The target is a thioesterase domain-containing protein from Actinomycetota: MSTMSSTTGPTGLEQLLALRDHGMPTGIGPFIGMTPEEVEDGRVVFGASARPEFANPIGTMHGGIAATLLDSAMACAVHTTLPPATGYTSLDISVRYLRPGPLDGSRLRAEGRVVHRGRTIRTAEAELTDDRGRLLATATTTCLIMTLG

The starting design is a 93-residue minibinder: SKKLKIGEAASKTIIVEDRHGRKNLIWAGLERISEGKYVLQIYLIGAVYLAALELDENQNLISARVLKETAIGAQPKIKDFDLKEIVKRVLAN

Structure prediction before any mutation:
Amino acid sequence: MSTMSSTTGPTGLEQLLALRDHGMPTGIGPFIGMTPEEVEDGRVVFGASARPEFANPIGTMHGGIAATLLDSAMACAVHTTLPPATGYTSLDISVRYLRPGPLDGSRLRAEGRVVHRGRTIRTAEAELTDDRGRLLATATTTCLIMTLG
Amino acid sequence: SKKLKIGEAASKTIIVEDRHGRKNLIWAGLERISEGKYVLQIYLIGAVYLAALELDENQNLISARVLKETAIGAQPKIKDFDLKEIVKRVLAN
Repeated sequence: MSTMSSTTGPTGLEQLLALRDHGMPTGIGPFIGMTPEEVEDGRVVFGASARPEFANPIGTMHGGIAATLLDSAMACAVHTTLPPATGYTSLDISVRYLRPGPLDGSRLRAEGRVVHRGRTIRTAEAELTDDRGRLLATATTTCLIMTLG
Repeated sequence: SKKLKIGEAASKTIIVEDRHGRKNLIWAGLERISEGKYVLQIYLIGAVYLAALELDENQNLISARVLKETAIGAQPKIKDFDLKEIVKRVLAN
């Protein structure tokens, strides 16, 4: 049980901790089996299994799966830094693919961290690794911060 | 069932279906404002929606006011939820 003032909603960190503890009931997270596993101020790790269904037509992991994991880790890392009643939107995402991802059910780890915490602009970076720690892809994002009211 | 001191607050997170059958994560903060008055603030996690629900001394819903709503995306709005059910769920042990 948490105690807080009636005039303040949850911080972004509180929201992401709730997502870690309760899961997302619907949406792309449960659809592809990705879940937030580590949540700290400015840092979020998503995990997922490398399902065979993630294959592209030539039999390697679809780059879109890697991008989705990386995007989620970065966006949620930015989210954890936000005060109550504060929104954000991604302005870009850039992904560099370094190794083909597995399709054998092994664990994938996407770690995102905020690297710049401006008032209106925040940026994050992320890395996707396999269960042997090999780097599969990296990403960056820029987010616009908006007060909502 | 809860007996807060005046000025004391507590929070809880629950999963609630909206009117379209979608499950949503709701953060709820309850505070006792005065002898016969409680306020329950609710927030849709993943969206920036905040509402204040006024409850009487028996913690029954009297009124609701939307404090903040974002226009970002097609996420559900506070009006898409049964607020009496949210109060009931938050107050249940």

The binder lays a β-sheet against the target. Binder Leu25 sits on the target's helical residues Ala18, Leu19 and His22, while binder Trp27 and Tyr43 meet the N-terminal loop around target Pro10. Binder Val48 and Lys68 reach target Ala85 and Leu148. All structures and outcomes here are computed, not measured.

## Trial 1: A10L/K68M

The predicted interaction between the target and the A10L/K68M variant benefits greatly. Neither new side chain makes a lasting contact, and position 68 gives up target Ala85, Leu148 and Gly149. The binder shifts: its Gln41 hydrogen-bonds to the backbone of target Thr7, and its Tyr43 trades target Gln15 for Gly9 and Ala85. Neither edit can be credited alone, and both carry forward in the current lead.

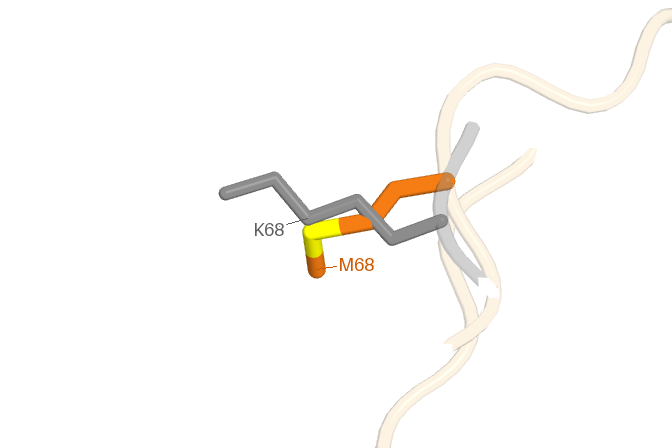
K68M, with the old binder laid onto the new pose and no target residue close enough to draw; close-ups show old side chains in gray, new ones in orange and target residues in blue. Each close-up shows one of several predicted models, with close polar atoms joined by dashes; a bond that most other predictions lack is treated as absent in the text.

## Trial 2: T13N

As a result of T13N, predicted affinity decreases. On the first strand, binder Thr13 rests against target His22, whereas asparagine meets Ala18 in a shifted pose. Threonine's branched, strand-friendly shape may suit this spot better, and it stays.

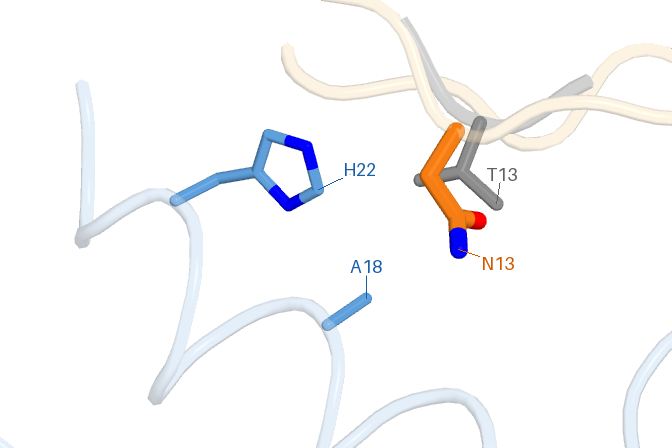
T13N with target Ala18 and His22.

## Trial 3: T13S/L25R/V39M

T13S/L25R/V39M is computed to be highly unfavorable for binding. No reliable pose emerges, and the edits are dropped. In the current lead, binder Thr13 touches target His22, Leu25 covers target Ala18, Leu19, His22 and Pro25, and Val39 has no stable contact. Putting arginine's charge on that largely nonpolar patch is a plausible, untested cause.

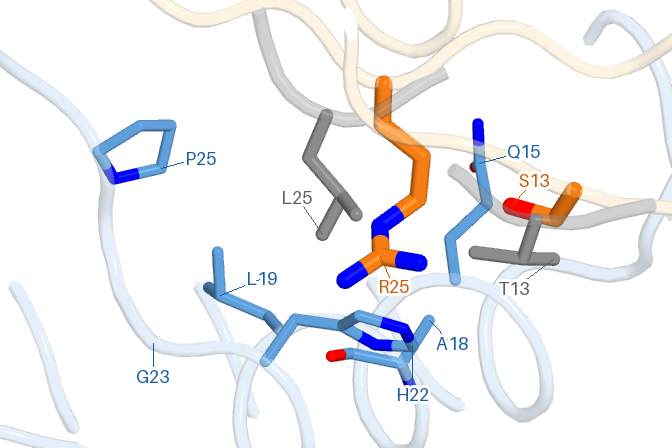
L25R and T13S laid onto the earlier pose, with target Gln15, Ala18, Leu19, His22, Gly23 and Pro25.

## Trial 4: N24H/I33D

N24H/I33D renders the binder far less potent in the prediction. Position 24 only grazes target Pro25 either way, and position 33 stays off the target. The pose shifts, costing contacts with target Gln15 and Ala85. Aspartate is a poor strand former and may unsettle the sheet, though its effect is not isolated. Neither edit is kept.

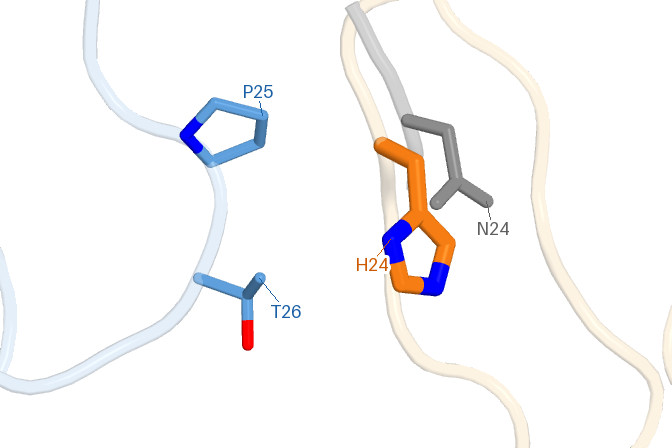
N24H with target Pro25 and Thr26.

## Trial 5: K23L/I45N

Under K23L/I45N, modelled affinity falls sharply. The variant has no dependable pose and is set aside. Binder Lys23 only brushes target Pro25 and Thr26, but Ile45, in a loop, lies against target Gln15 and Leu19. Losing that hydrophobic cover is a likely contributor.

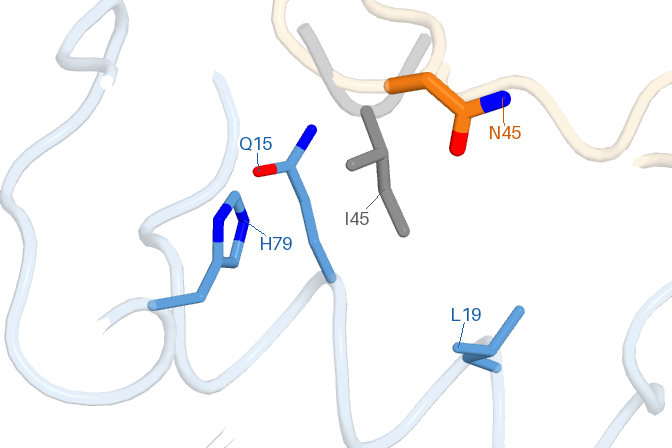
I45N laid onto the earlier pose, with target Gln15, Leu19 and His79.

## Trial 6: E31N

E31N, compared with the current lead, is predicted to enhance affinity. This second-strand position moves its contact from target Ser6 to Thr7, and a shorter, neutral amide may fit that uncharged loop better. Farther along the strand, binder Lys23 gains backbone hydrogen bonds with target Thr26. E31N joins the current lead.

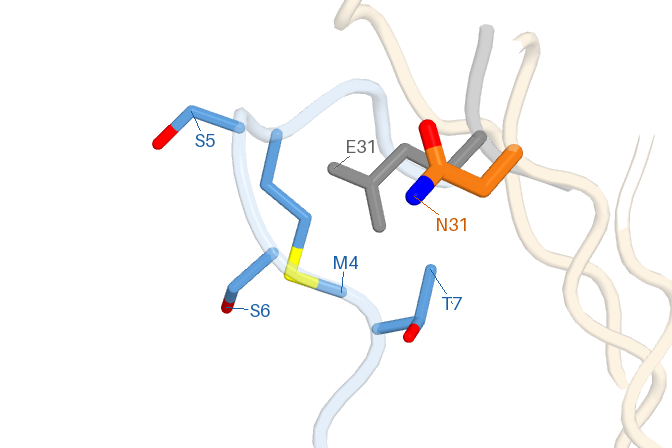
E31N with target Met4, Ser5, Ser6 and Thr7.

## Trial 7: Y43N

The modelled interaction with the target is essentially unaffected by Y43N. The third-strand tyrosine touches target Gly9, Pro10 and Ala85, while asparagine keeps only Pro10. New contacts from binder Met68, Thr70 and Ile72 may compensate, including a hydrogen bond from Thr70 to the backbone of target Leu148. The current lead retains tyrosine.

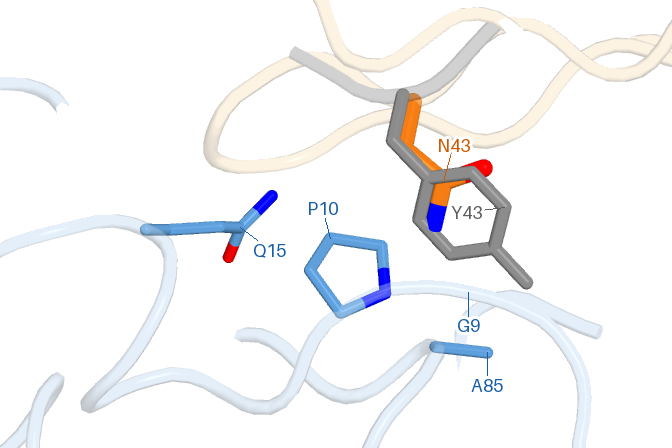
Y43N with target Gly9, Pro10, Gln15 and Ala85.

## Trial 8: A47M

As a result of A47M, computed affinity drops steeply. Both side chains only skim target Leu148 from the fourth strand, so the added bulk buys no packing. Binder Asn31 loses target Thr7, but the contacts hardly explain so large a decline. Alanine stays.

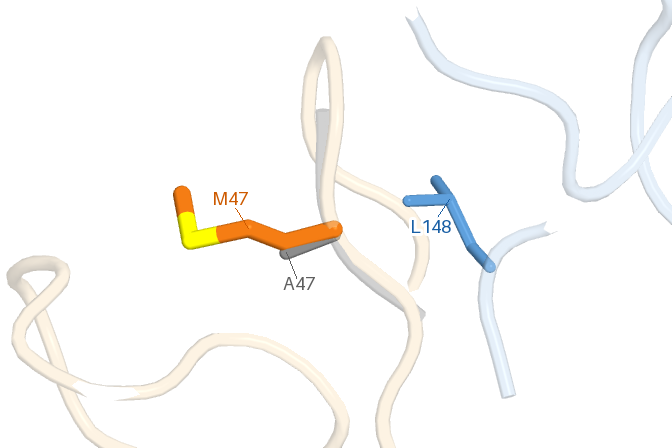
A47M with target Leu148.

## Trial 9: L10F/N24W/L25V

L10F/N24W/L25V is predicted to be strongly unfavorable. No trustworthy pose results, and all three edits are discarded. In the current lead, binder Leu10 touches target Met1 and Thr3, Asn24 grazes target Pro25, and Leu25 lies on the helix. Valine may be too short to replace it, or the new aromatic rings may be too bulky.

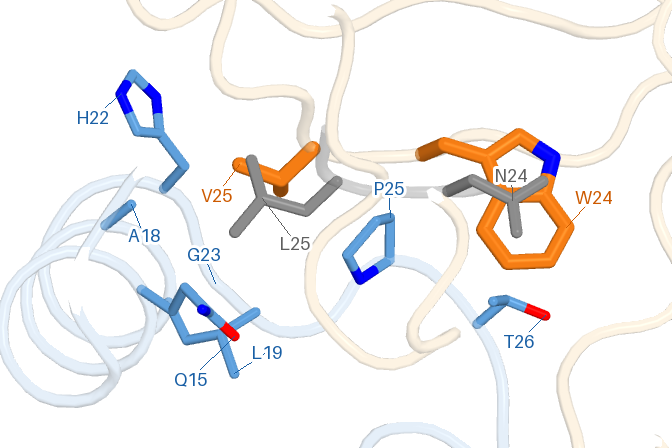
L25V and N24W with target Gln15, Ala18, Leu19, His22, Gly23, Pro25 and Thr26.

## Trial 10: T70M

T70M renders the binder much less potent in the prediction. Binder Thr70, on the fifth strand, nestles against target Leu148 and Gly149, and with methionine no convincing pose is found. This spot may need a compact side chain or a hydroxyl group, so threonine remains.

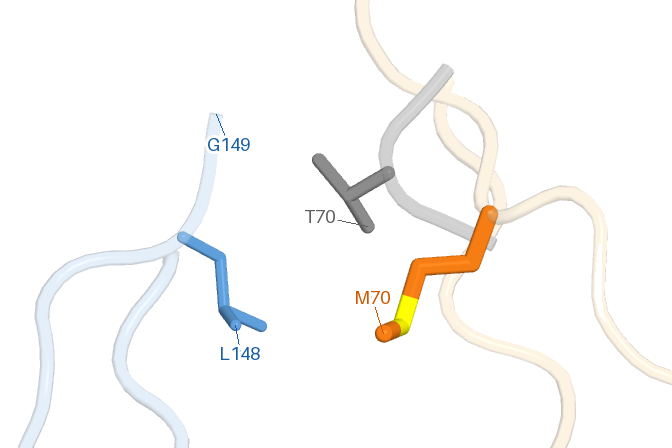
T70M with target Leu148 and Gly149.

## Trial 11: M68K

Under M68K, expected affinity moves upward. Methionine scarcely reaches target Gly149, whereas the restored lysine sits against it. Gly149 ends the chain, so its carboxylate may attract lysine's positive charge. Lys68 carries forward, and this result suggests that A10L drove the gain in the first trial.

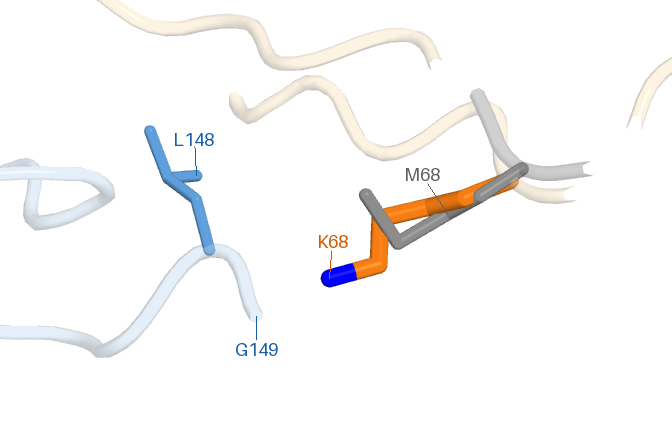
M68K with target Leu148 and Gly149.

## Trial 12: R22W/L44R/L50R

R22W/L44R/L50R is predicted to enhance affinity over the current lead. Binder Trp22 settles on target Thr26, where arginine had no lasting contact, and neighboring Lys23 gains backbone hydrogen bonds to that residue. Position 44 keeps its backbone hydrogen bond to target Gln15, and position 50 remains off the interface. The tryptophan may steady the strand edge, but credit cannot be divided. All three edits are kept.

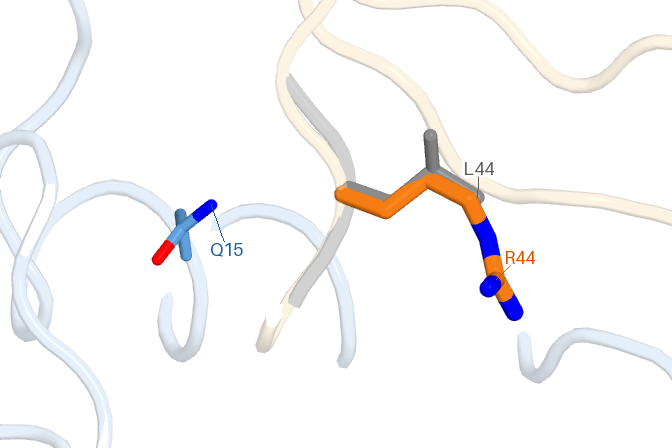
L44R with target Gln15.

## Trial 13: K2Q/K23Q/L30Y

The computed interaction between the target and the K2Q/K23Q/L30Y variant suffers badly. Binder position 2 loses target Met1, and position 30 loses its light touch on target Thr7. Position 23 gives up target Pro25 and its backbone pairing with Thr26, though a hydrogen bond to Thr26 survives. The pose shifts, drawing binder Trp27 from target Thr8 and Gly9 toward the helix. The current lead stands.

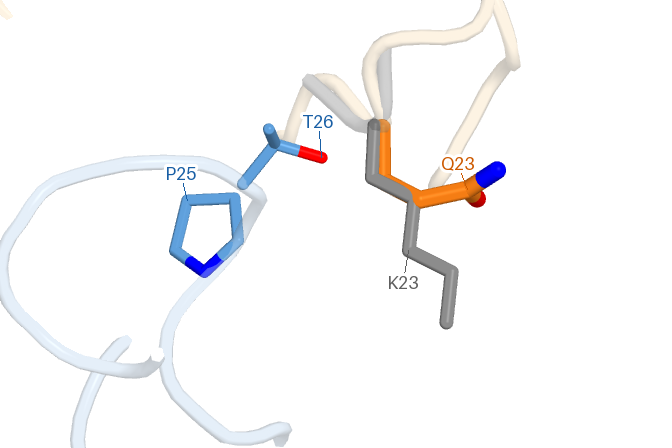
K23Q with target Pro25 and Thr26.

## Trial 14: K23Q

With K23Q alone, predicted affinity roughly holds. Glutamine loses the packing on target Pro25 but preserves the hydrogen bonds to Thr26, which use the binder's backbone. The previous loss therefore probably involves K2Q, L30Y or the combination. Lysine is retained.

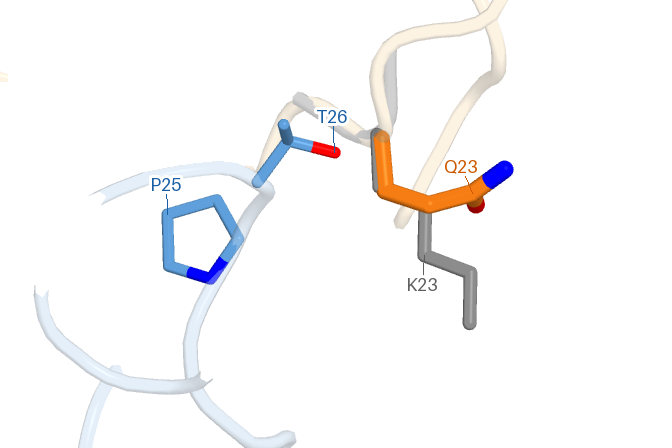
K23Q alone, with target Pro25 and Thr26.

## Trial 15: G7T/I72Y

G7T/I72Y is modelled as unfavorable for binding. Binder Ile72, in a loop, fits against target Gly87, Tyr88, Met146 and Leu148, while tyrosine merely brushes Tyr88. Position 7 also loses its faint contact with target Ser5. A flat ring may fit this patch poorly, although either edit could be responsible. Both are dropped.

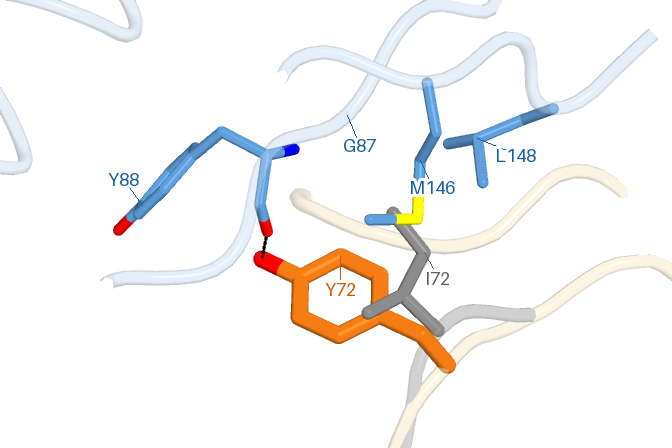
I72Y with target Gly87, Tyr88, Met146 and Leu148.

## Trial 16: G29R/I72F

G29R/I72F renders the binder less potent in the prediction. Where glycine grazed target Thr7, binder Arg29 lies along Ser6 and Thr7 and hydrogen-bonds to the Ser6 backbone. Binder Phe72 keeps target Met146 and Leu148 but loses Gly87 and Tyr88. Both aromatic replacements thus cover less than isoleucine, though neither is tested alone. The edits are not kept.

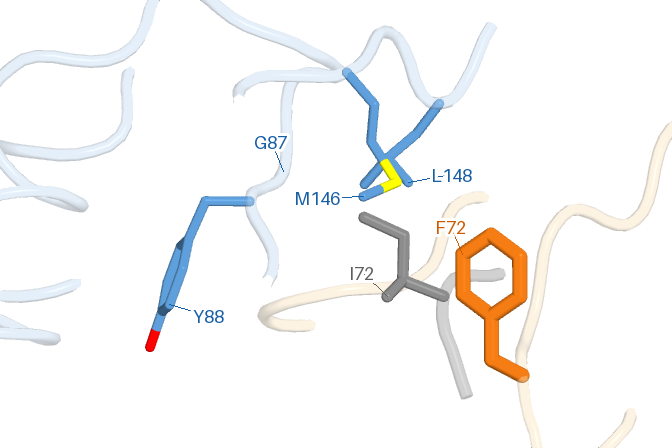
I72F with target Gly87, Tyr88, Met146 and Leu148.

## The final design

The best design comes from trial 12 and carries A10L/R22W/E31N/L44R/L50R. It is predicted to bind far better than the starting design, with a confidently modelled interface.

Its sequence is: SKKLKIGEALSKTIIVEDRHGWKNLIWAGLNRISEGKYVLQIYRIGAVYRAALELDENQNLISARVLKETAIGAQPKIKDFDLKEIVKRVLAN

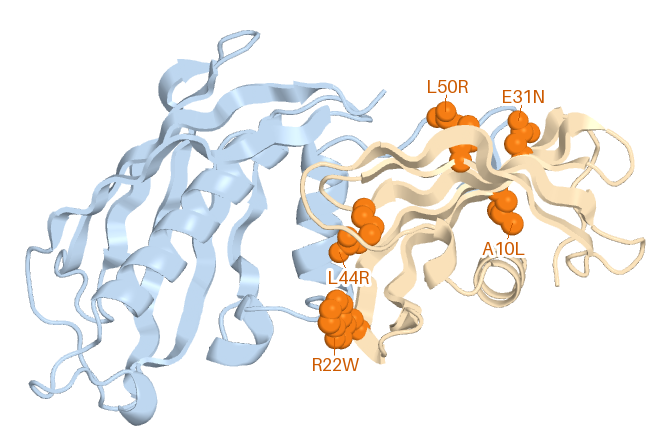
The final complex, with the target in pale blue, the binder in pale orange and side chains that differ from the start as orange spheres.

## What this target wants

The predictions favor nonpolar packing flanked by backbone hydrogen bonds. On the target's helix, that means binder Leu25 over Ala18, Leu19 and His22, binder Thr13 against His22, and hydrophobic Ile45 beside Gln15. Along the target's N-terminal stretch, the favored binder has Leu10, the broad ring of Trp27 and neutral Asn31, while its residues 9 and 11 pair with the target's backbone. Binder position 23 pairs similarly with target Thr26, with Trp22 alongside.

Near the target's C-terminus, the predictions favor positively charged Lys68, compact Thr70 and branched Ile72 on the binder. Glutamine at 23 and asparagine at 43 are each tolerated. The clearest things to avoid are methionine at 47, 68 or 70 and asparagine at 13. Replacing Leu25 or Ile45, or placing a ring at 72, also looks risky, though that evidence comes only from combined edits.